# Nanobody edits against a DUF2283 domain-containing protein

Target, a DUF2283 domain-containing protein from Actinomycetota: MAEISVKVDDSGGAYISLAAGEVRDSVQLDELEDAGRIAALESLVLHFDFYGRLIAVEVTSSASSALPPGLLDQAE

Starting nanobody binder, numbered sequentially: QVQLQESGGGLVQPGGSLRLSCAASGSPISDYVIGWYRQDPGKGRELVALISIGGGTNYAGSVKGRFTISRDNAKNTVYLEMSSLKPEDTAVYYCNALRQSDSYDIERFWGQGTQVTVSS

Backbone model:
Amino acid sequence: MAEISVKVDDSGGAYISLAAGEVRDSVQLDELEDAGRIAALESLVLHFDFYGRLIAVEVTSSASSALPPGLLDQAE
Amino acid sequence: QVQLQESGGGLVQPGGSLRLSCAASGSPISDYVIGWYRQDPGKGRELVALISIGGGTNYAGSVKGRFTISRDNAKNTVYLEMSSLKPEDTAVYYCNALRQSDSYDIERFWGQGTQVTVSS
């Protein structure tokens, strides 16, 4: 059974866990050229397990601008 | 549970270099994804560099080529080597440790921060 959770923090960030598992690799998308055109990319970090599967998406700041409101309403 | 303490901040001239340290206690730093964040006055925190548990590193576009993150497991410490410093790098720098063992057990810890000021 999938265990999806959304947590927001006091700094305006959010952590969206897509699956149980240990984070092994993390990639910050601000390195992408498109980060200058797509503002959300400036704050996105993708988290992967040992098998290279995406298991979490993190927004380090400005989550209310970077994510749809319906997703944030599910936050604990 | 891990406790983090940053050090190495200070005042430098543009073009200068600094090395920040994030010393960990209570747990091995190798169990965590470690990130360096900075907070500009009037802005939220920006992730500038991270090192994965597997050892991969990546950087914000604004610091790539100038900053290097590294980890020394024997000293339980992560470093941020900053070179070619610019006035816009002025900020409080925070070390952050993250571990997820399942979707409801997310551990995140912050240090207290160290000030970096780049000014003539």
């Amino acid at each position: 059974m999938a265990e999806i959770s959304v947590k927001v923090d006091d700094s305006g960030g959010a952590y969206i866990s897509l699956a149980a598992g240990e984070v092994r690799d993390s990639v910050q998308l601000d390195e992408l050229e498109d980060a200058g055109r797509i503002a959300a990319l400036e704050s996105l970090v993708l988290h992967f397990d040992f098998y290279g599967r995406l298991i979490a998406v993190e927004v380090t700041s400005s989550a209310s601008s970077a994510l749809p409101p319906g997703l944030l309403d599910q936050a604990e | 549970q891990v406790q983090l303490q940053e050090s190495g901040g200070g005042l430098v001239q543009p073009g200068g270099s600094l090395r920040l340290s994030c010393a960990a206690s209570g747990s091995p730093i190798s169990d965590y994804v470690i990130g360096w964040y900075r907070q500009d006055p009037g802005k939220g925190r920006e992730l500038v560099a991270l090192i994965s548990i597997g050892g991969g590193t990546n950087y914000a576009g604004s610091v790539k080529g100038r900053f290097t993150i590294s980890r020394d497991n024997a000293k339980n410490t992560v470093y941020l080597e900053m070179s070619s410093l610019k006035p816009e790098d002025t900020a409080v720098y925070y070390c952050n440790a993250l571990r997820q063992s399942d979707s409801y057990d997310i551990e995140r810890f912050w240090g207290q921060g160290t000030q970096v000021t780049v000014s003539s």

All structures and outcomes described here were predicted by computation and judged at the interface, not measured.

## Trial 1: Leu50Thr, Ser103Gln, Arg108Asn

Leu50Thr in CDR2, with Ser103Gln and Arg108Asn in CDR3, ranked lower than the starting design, which remained the baseline. Originally, the binder's Leu50 had rested on target Ser26, Ser103 had hydrogen-bonded to target Glu3 and Ser5, and Arg108 had formed a salt bridge with target Glu58. Neutral asparagine cannot keep that charge pairing, but the variant was not placed reliably and the cause stayed unresolved.

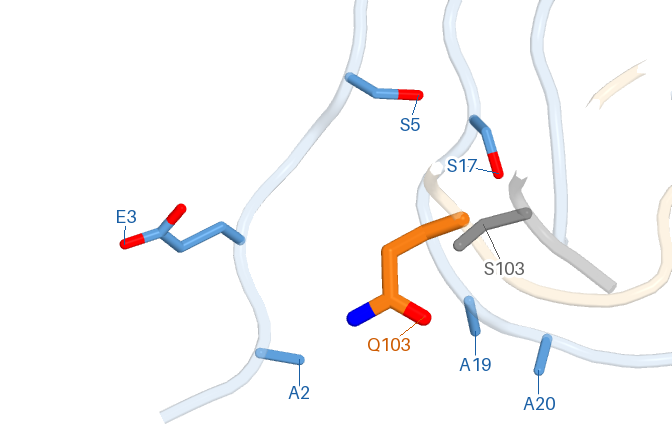
Ser103Gln near target Glu3 and Ser5, with the old side chain gray, the new one orange and target residues blue. The close-ups each come from a single predicted structure, whose polar contacts are dashed; some don't hold up in repeat predictions, and the text doesn't count them.

## Trial 2: Ile106Tyr

Ile106Tyr in CDR3 left the ranking about level and was not kept. Isoleucine had lain against target Tyr15, and the larger ring also reached target Lys7. The binder's Asp105 gained a salt bridge to that lysine, while its Gln100 exchanged packing against target Val23 for Tyr15. The site apparently accepted extra bulk without rewarding it.

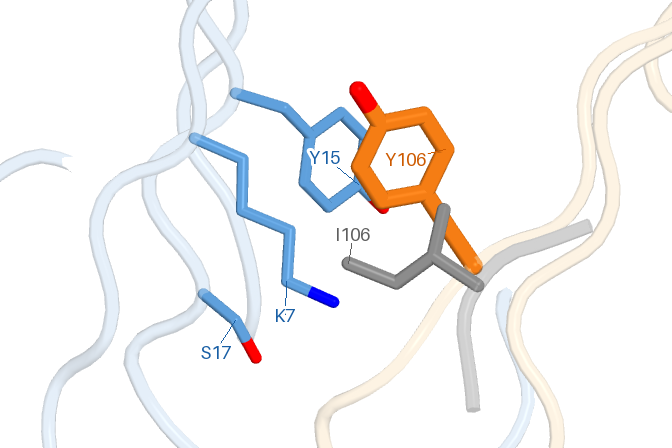
Ile106Tyr with target Lys7, Tyr15 and Ser17.

## Trial 3: Leu50Ile, Tyr59Ser, Ile106Tyr

Combining Leu50Ile and Tyr59Ser in CDR2 with Ile106Tyr made little difference, and the baseline stood. Binder residue 50 moved its contact from target Ser26 to Val45, a suitable hydrophobic partner. Residue 59 only grazed the target before and after, and residue 106 stayed against target Tyr15. Small hydrogen-bond gains and losses elsewhere may have cancelled.

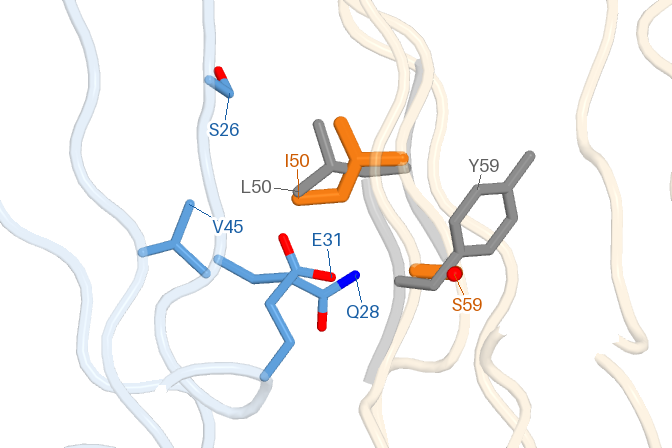
Leu50Ile and Tyr59Ser with target Ser26, Gln28, Glu31 and Val45.

## Trial 4: Val33Tyr, Asn58Tyr, Leu98Tyr

Val33Tyr, Asn58Tyr and Leu98Tyr, one in each CDR, ranked far lower and were discarded. The binder's Val33 had touched target Ser26, Asn58 had hydrogen-bonded to the target backbone at Ser26 and Gln28, and Leu98 had met target Tyr15. No dependable binding arrangement emerged, possibly because the added rings crowded surfaces that already fitted closely.

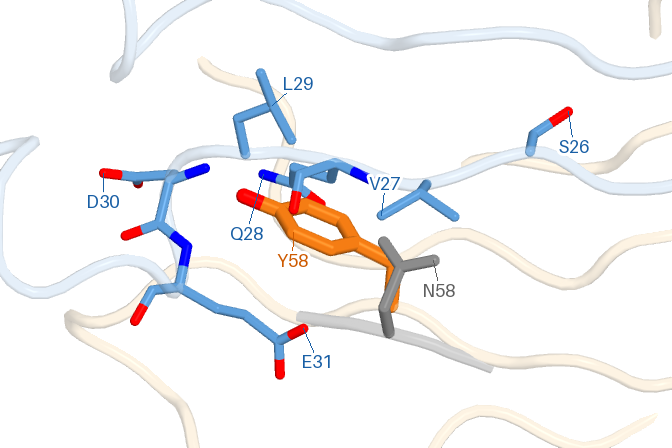
Asn58Tyr, overlaid on the baseline pose, beside target Ser26 to Glu31.

## Trial 5: Leu50Thr, Asp102Ile, Ser103His

With Leu50Thr, Asp102Ile and Ser103His, the design ranked lower and was set aside. The edits replaced binder side chains that had contacted target Ser26, Ala20 and Glu3, respectively, and the resulting placement was uncertain. As in trial 1, residue 50 became more polar and residue 103 larger, so either could have contributed.

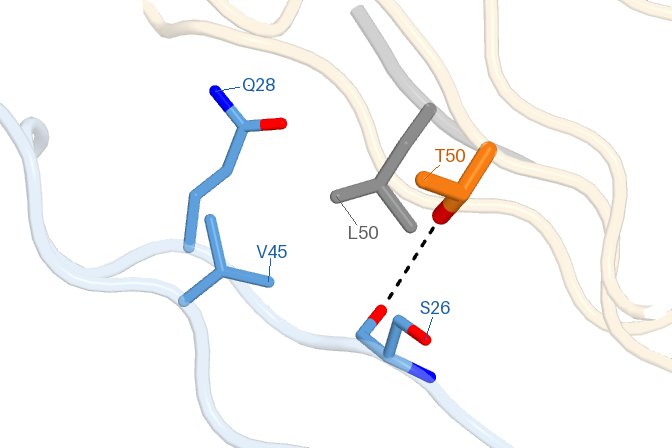
Leu50Thr near target Ser26, Gln28 and Val45.

## Trial 6: Ile53Val

Ile53Val in CDR2 ranked higher and became the baseline. Like isoleucine, valine leaned against target Arg24 and shared a backbone hydrogen bond with it. Elsewhere, the binder's Lys64 lost its packing against target Glu31. The shorter side chain sufficed here, but the contacts did not explain the improvement.

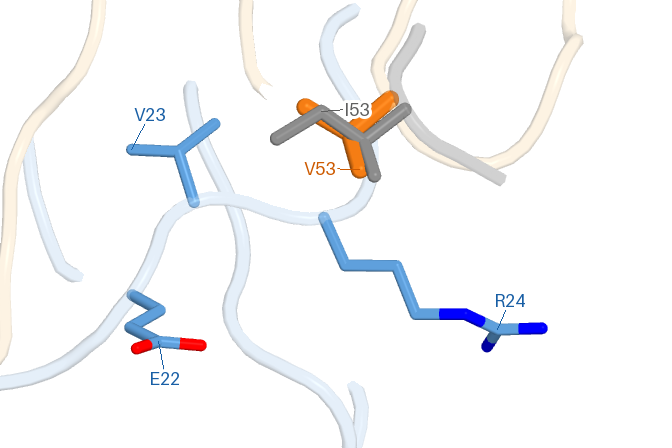
Ile53Val with target Glu22, Val23 and Arg24.

## Trial 7: Ser52Ala, Gly54Ser, Tyr104Gly

Ser52Ala and Gly54Ser in CDR2, together with Tyr104Gly in CDR3, raised the ranking and were all carried forward. The binder's Ala52 kept serine's contacts with target Asp25 and Ser26. Ser54 retained the backbone bond to target Arg24, though Val53 lost its own, and added packing and a hydrogen bond to target Asp25. Gly104 gave up tyrosine's contacts with target Glu3, Ser17, Ala19 and Ala20. A hydroxyl beside a carboxylate was a plausible source of the gain, although no edit was isolated.

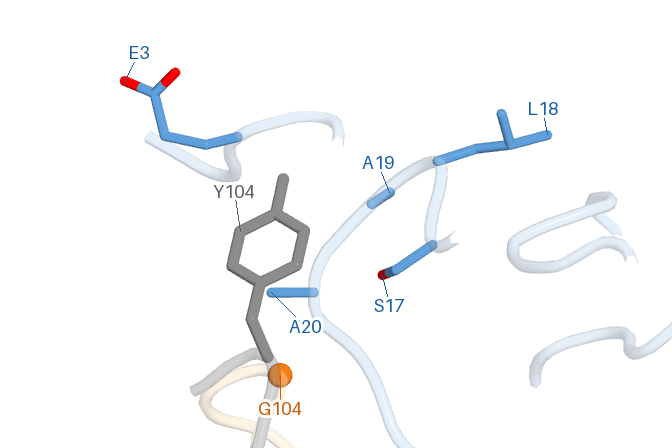
Tyr104Gly with target Glu3 and Ser17 to Ala20.

## Trial 8: Leu50Thr, Asn58Gln, Gly104Ala

The ranking fell with Leu50Thr, Asn58Gln and Gly104Ala, and none was kept. The binder's Thr50 traded leucine's packing against target Ser26 and Val45 for a hydrogen bond to Gln28. The longer Gln58 still touched target Val27 and Gln28 but lost asparagine's hydrogen bonds to Gln28 and Glu31. Ala104 gained contact with target Ala20, which apparently did not offset the CDR2 losses.

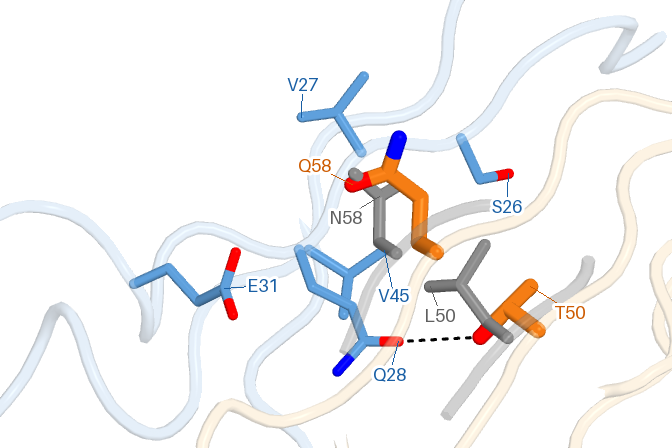
Asn58Gln and Leu50Thr with target Ser26, Val27, Gln28, Glu31 and Val45.

## Trial 9: Asn58Lys, Gln100Val, Ile106Val

Asn58Lys, Gln100Val and Ile106Val ranked far lower, leaving the baseline in place. The binder's Gln100 had hydrogen-bonded to target Tyr15 and the backbone of Ala19 and Gly21, which valine's side chain cannot do. The other edits lengthened residue 58 beside target Gln28 and shortened residue 106 beside target Lys7 and Tyr15. With no trustworthy model of the complex, their shares in the decline were unknown.

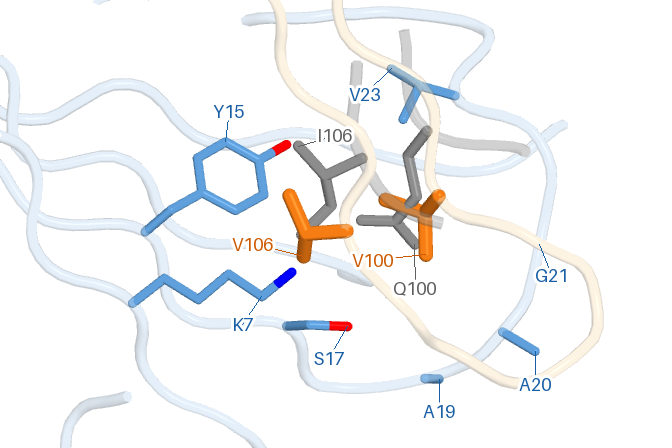
Gln100Val and Ile106Val near target Lys7, Tyr15, Ala19, Gly21 and Val23.

## Trial 10: Ser101Gly, Gly104Tyr, Ile106Pro

The CDR3 edits Ser101Gly, Gly104Tyr and Ile106Pro ranked about even with the baseline and were not adopted. The binder's Gly101 gained a backbone bond to target Gly21 as Asp102 lost one. Tyr104 spread across target Glu3, Ser5, Ser17, Ala19 and Ala20, while Pro106 kept target Tyr15 but released Lys7. The broader footprint at 104 brought no net benefit in this combination.

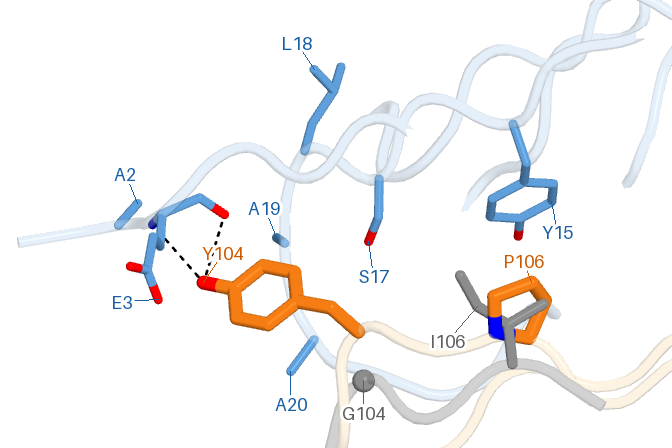
Gly104Tyr and Ile106Pro with target Glu3, Tyr15, Ser17, Ala19 and Ala20.

## Trial 11: Ala52Trp, Ser101Tyr, Asp102Thr

A far lower ranking followed Ala52Trp, Ser101Tyr and Asp102Thr, which were dropped. The binder's Ala52 had sat against target Asp25 and Ser26, Ser101 had skimmed the target, and Asp102 had bonded through its backbone to target Gly21. Threonine removed a possible repulsion from target Glu22, yet the variant found no convincing placement. Tryptophan may have been too large for alanine's space.

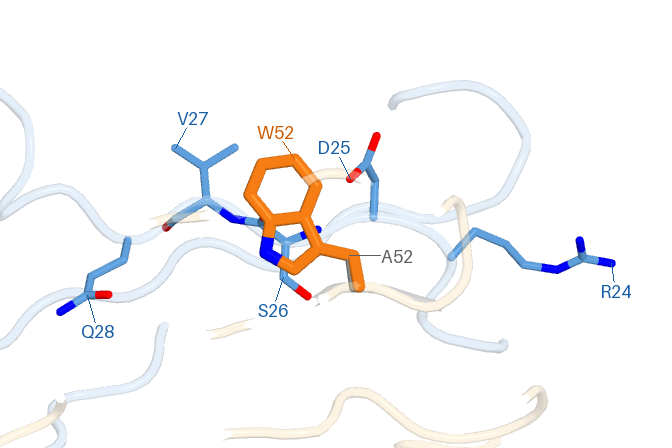
Ala52Trp, overlaid on the baseline pose, beside target Arg24 to Gln28.

## Trial 12: Asn58Gly, Tyr59Phe, Gly104Tyr

Asn58Gly, Tyr59Phe and Gly104Tyr ranked higher, giving a new baseline. Gly58 surrendered asparagine's side-chain contacts, but the neighbouring binder backbone engaged more closely: Phe59 bonded to target Gln28 as well as Glu31, and framework Gly61 bonded to the backbone of target Asp30. The binder's Lys64 exchanged its salt bridge with target Glu31 for a bond to that residue's backbone, and Tyr104 touched target Glu3. Removing the side chain at 58 may have let the backbones approach, though this was not tested alone.

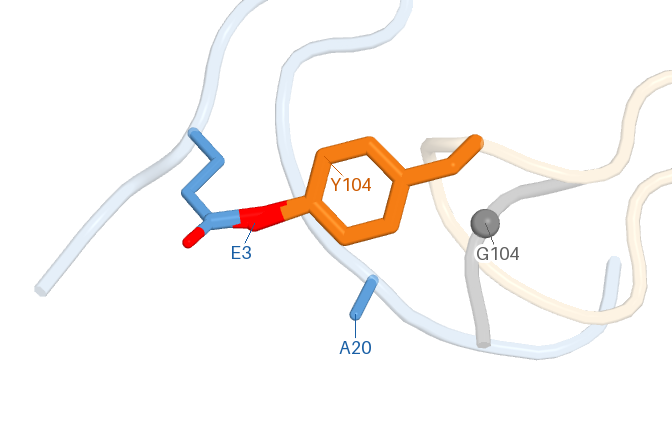
Gly104Tyr with target Glu3 and Ala20.

## Trial 13: Leu50Lys, Ser54Ile, Gly58Arg

The CDR2 edits Leu50Lys, Ser54Ile and Gly58Arg ranked far lower and were rejected. Lysine put a charge where the binder's Leu50 had covered target Ser26, Gln28 and Val45. Isoleucine removed the hydroxyl suited to target Asp25, and arginine added bulk near target Gln28 and Glu31. Any of these could have disrupted the fit, and no reliable pose was available to distinguish them.

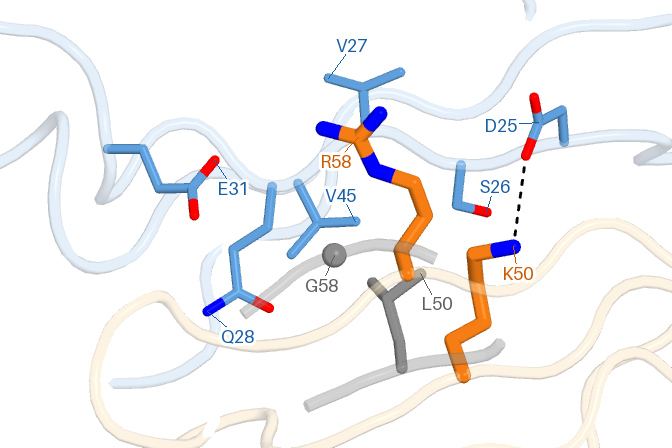
Leu50Lys and Gly58Arg near target Ser26, Gln28, Glu31 and Val45.

## Trial 14: Ala52His, Ser101Tyr, Asp102Asn

Ala52His, Ser101Tyr and Asp102Asn put the design far below the baseline, which was retained. The binder's His52 kept alanine's contacts and also reached target Arg24, Tyr101 stayed peripheral, and Asn102 settled against target Ala20. However, the binder's Leu50 left target Ser26 and Gln28, and Leu47 left target Thr60, despite new framework contacts with target Asp9 and Glu58. A ring at 52 may have displaced this patch, although Ser101Tyr was also shared with trial 11.

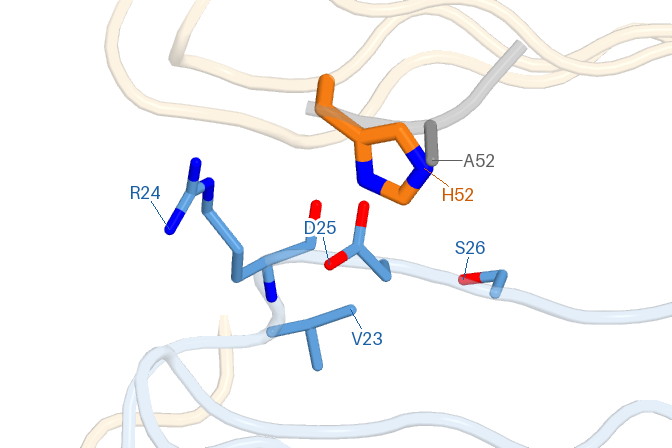
Ala52His with target Val23 to Ser26.

## Trial 15: Tyr104Gly, Asp105His, Ile106Pro

Together, Tyr104Gly, Asp105His and Ile106Pro in CDR3 ranked higher and were adopted. The binder's Gly104 replaced tyrosine's contact with target Glu3 by a backbone hydrogen bond to target Ser17. His105 merely brushed target Ser5, where aspartate had had no steady partner, and Pro106 preserved contact with target Lys7 and Tyr15. The binder's Gln100 gained packing against target Tyr15 and Val23 but lost hydrogen bonds to Ser17 and Val23. Flexible glycine and rigid proline may have seated the loop better as a set.

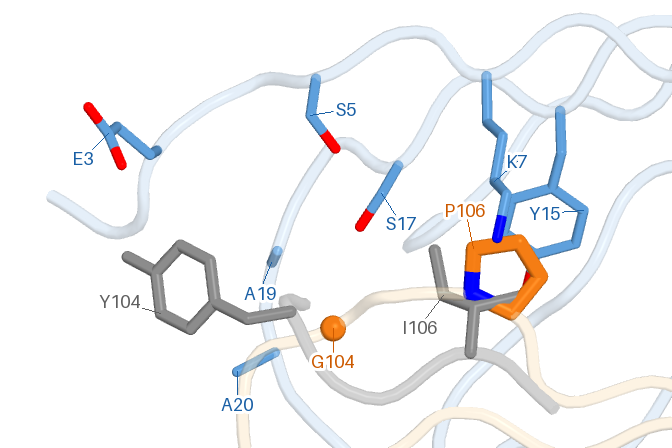
Tyr104Gly and Ile106Pro with target Glu3, Lys7, Tyr15 and Ser17.

## Trial 16: Val53Glu, Gly58Arg, Arg108Ala

Val53Glu, Gly58Arg and Arg108Ala ranked far lower and were not retained. Glutamate might have paired with target Arg24, which the binder's Val53 had touched, but the complex could not be modelled with confidence. Renewed bulk at binder position 58 and removal of the Arg108 salt bridge to target Glu58 were both plausible causes.

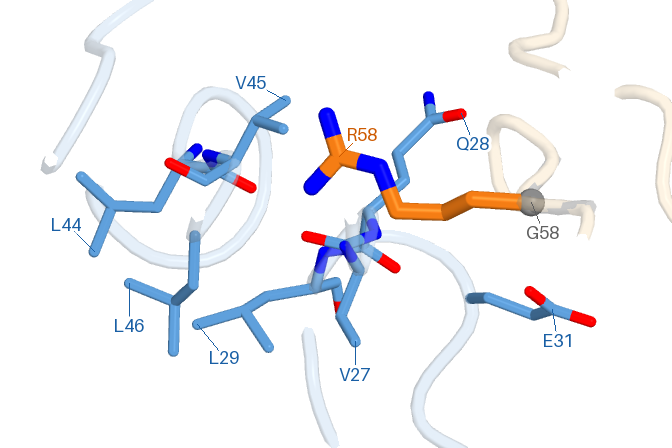
Gly58Arg, overlaid on the baseline pose, near target Val27, Gln28 and Glu31.

## Trial 17: Ser54Asp, Gly58Thr, Gln100Gly

With Ser54Asp, Gly58Thr and Gln100Gly, the ranking dropped sharply and the baseline held. The binder's Asp54 formed a salt bridge with target Arg24 but lost serine's bond to Asp25, a like-charged neighbour. Thr58 met target Ser26, and Gly100 replaced glutamine's network with a backbone bond to target Glu22. The binder shifted, pulling Leu47 off target Thr60 and Leu50 off Ser26 and Gln28. New charge pairing evidently did not compensate.

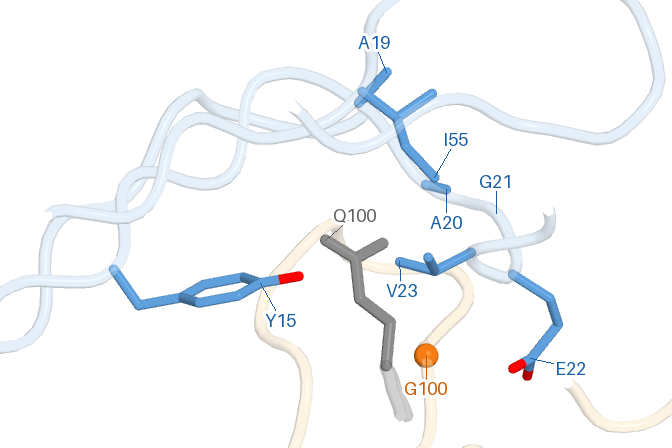
Gln100Gly with target Tyr15, Ala19, Gly21, Glu22 and Val23.

## Final design and target preferences

The best design came from trial 15 and ranked far higher than the start, with a confidently predicted interface. It carried Ser52Ala, Ile53Val, Gly54Ser, Asn58Gly, Tyr59Phe, Tyr104Gly, Asp105His and Ile106Pro.

Final sequence: QVQLQESGGGLVQPGGSLRLSCAASGSPISDYVIGWYRQDPGKGRELVALIAVSGGTGFAGSVKGRFTISRDNAKNTVYLEMSSLKPEDTAVYYCNALRQSDSGHPERFWGQGTQVTVSS

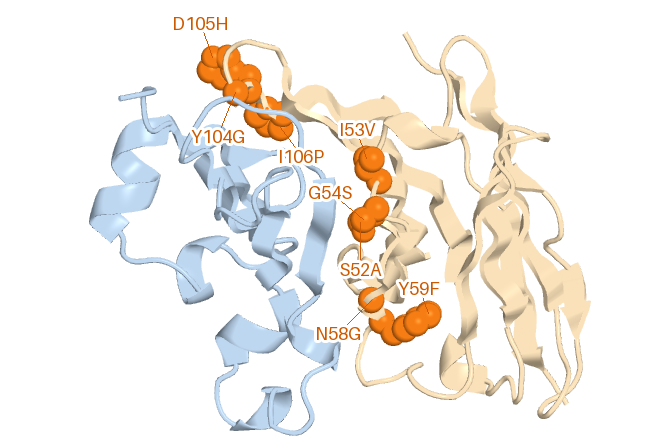
The final complex, with the target pale blue, the binder pale orange and side chains that differ from the start as orange spheres.

Along target Arg24 to Glu31, the predictions favored a close fit from CDR2 and the adjacent framework. The binder used leucines at 47 and 50 to cover target Gln28, Val45 and Thr60, a small residue at 52, valine at 53, and a serine hydroxyl at 54 for target Asp25. Glycine at 58 accompanied backbone bonds from residues 59 and 61 to target Gln28, Asp30 and Glu31.

In CDR3, they favored glutamine at 100 for target Tyr15 and the Ala19 and Gly21 backbone, nonpolar residues at 98 and 106 against Tyr15, and arginine at 108 opposite target Glu58. Position 104 depended on context, with both glycine and tyrosine appearing in improved designs.

Although these edits were only tested in combinations, the predictions argued against polar or charged residues at binder position 50, rings at 52, long or bulky side chains at 58, and removal of the Ser54 hydroxyl, the Gln100 amide or the Arg108 charge.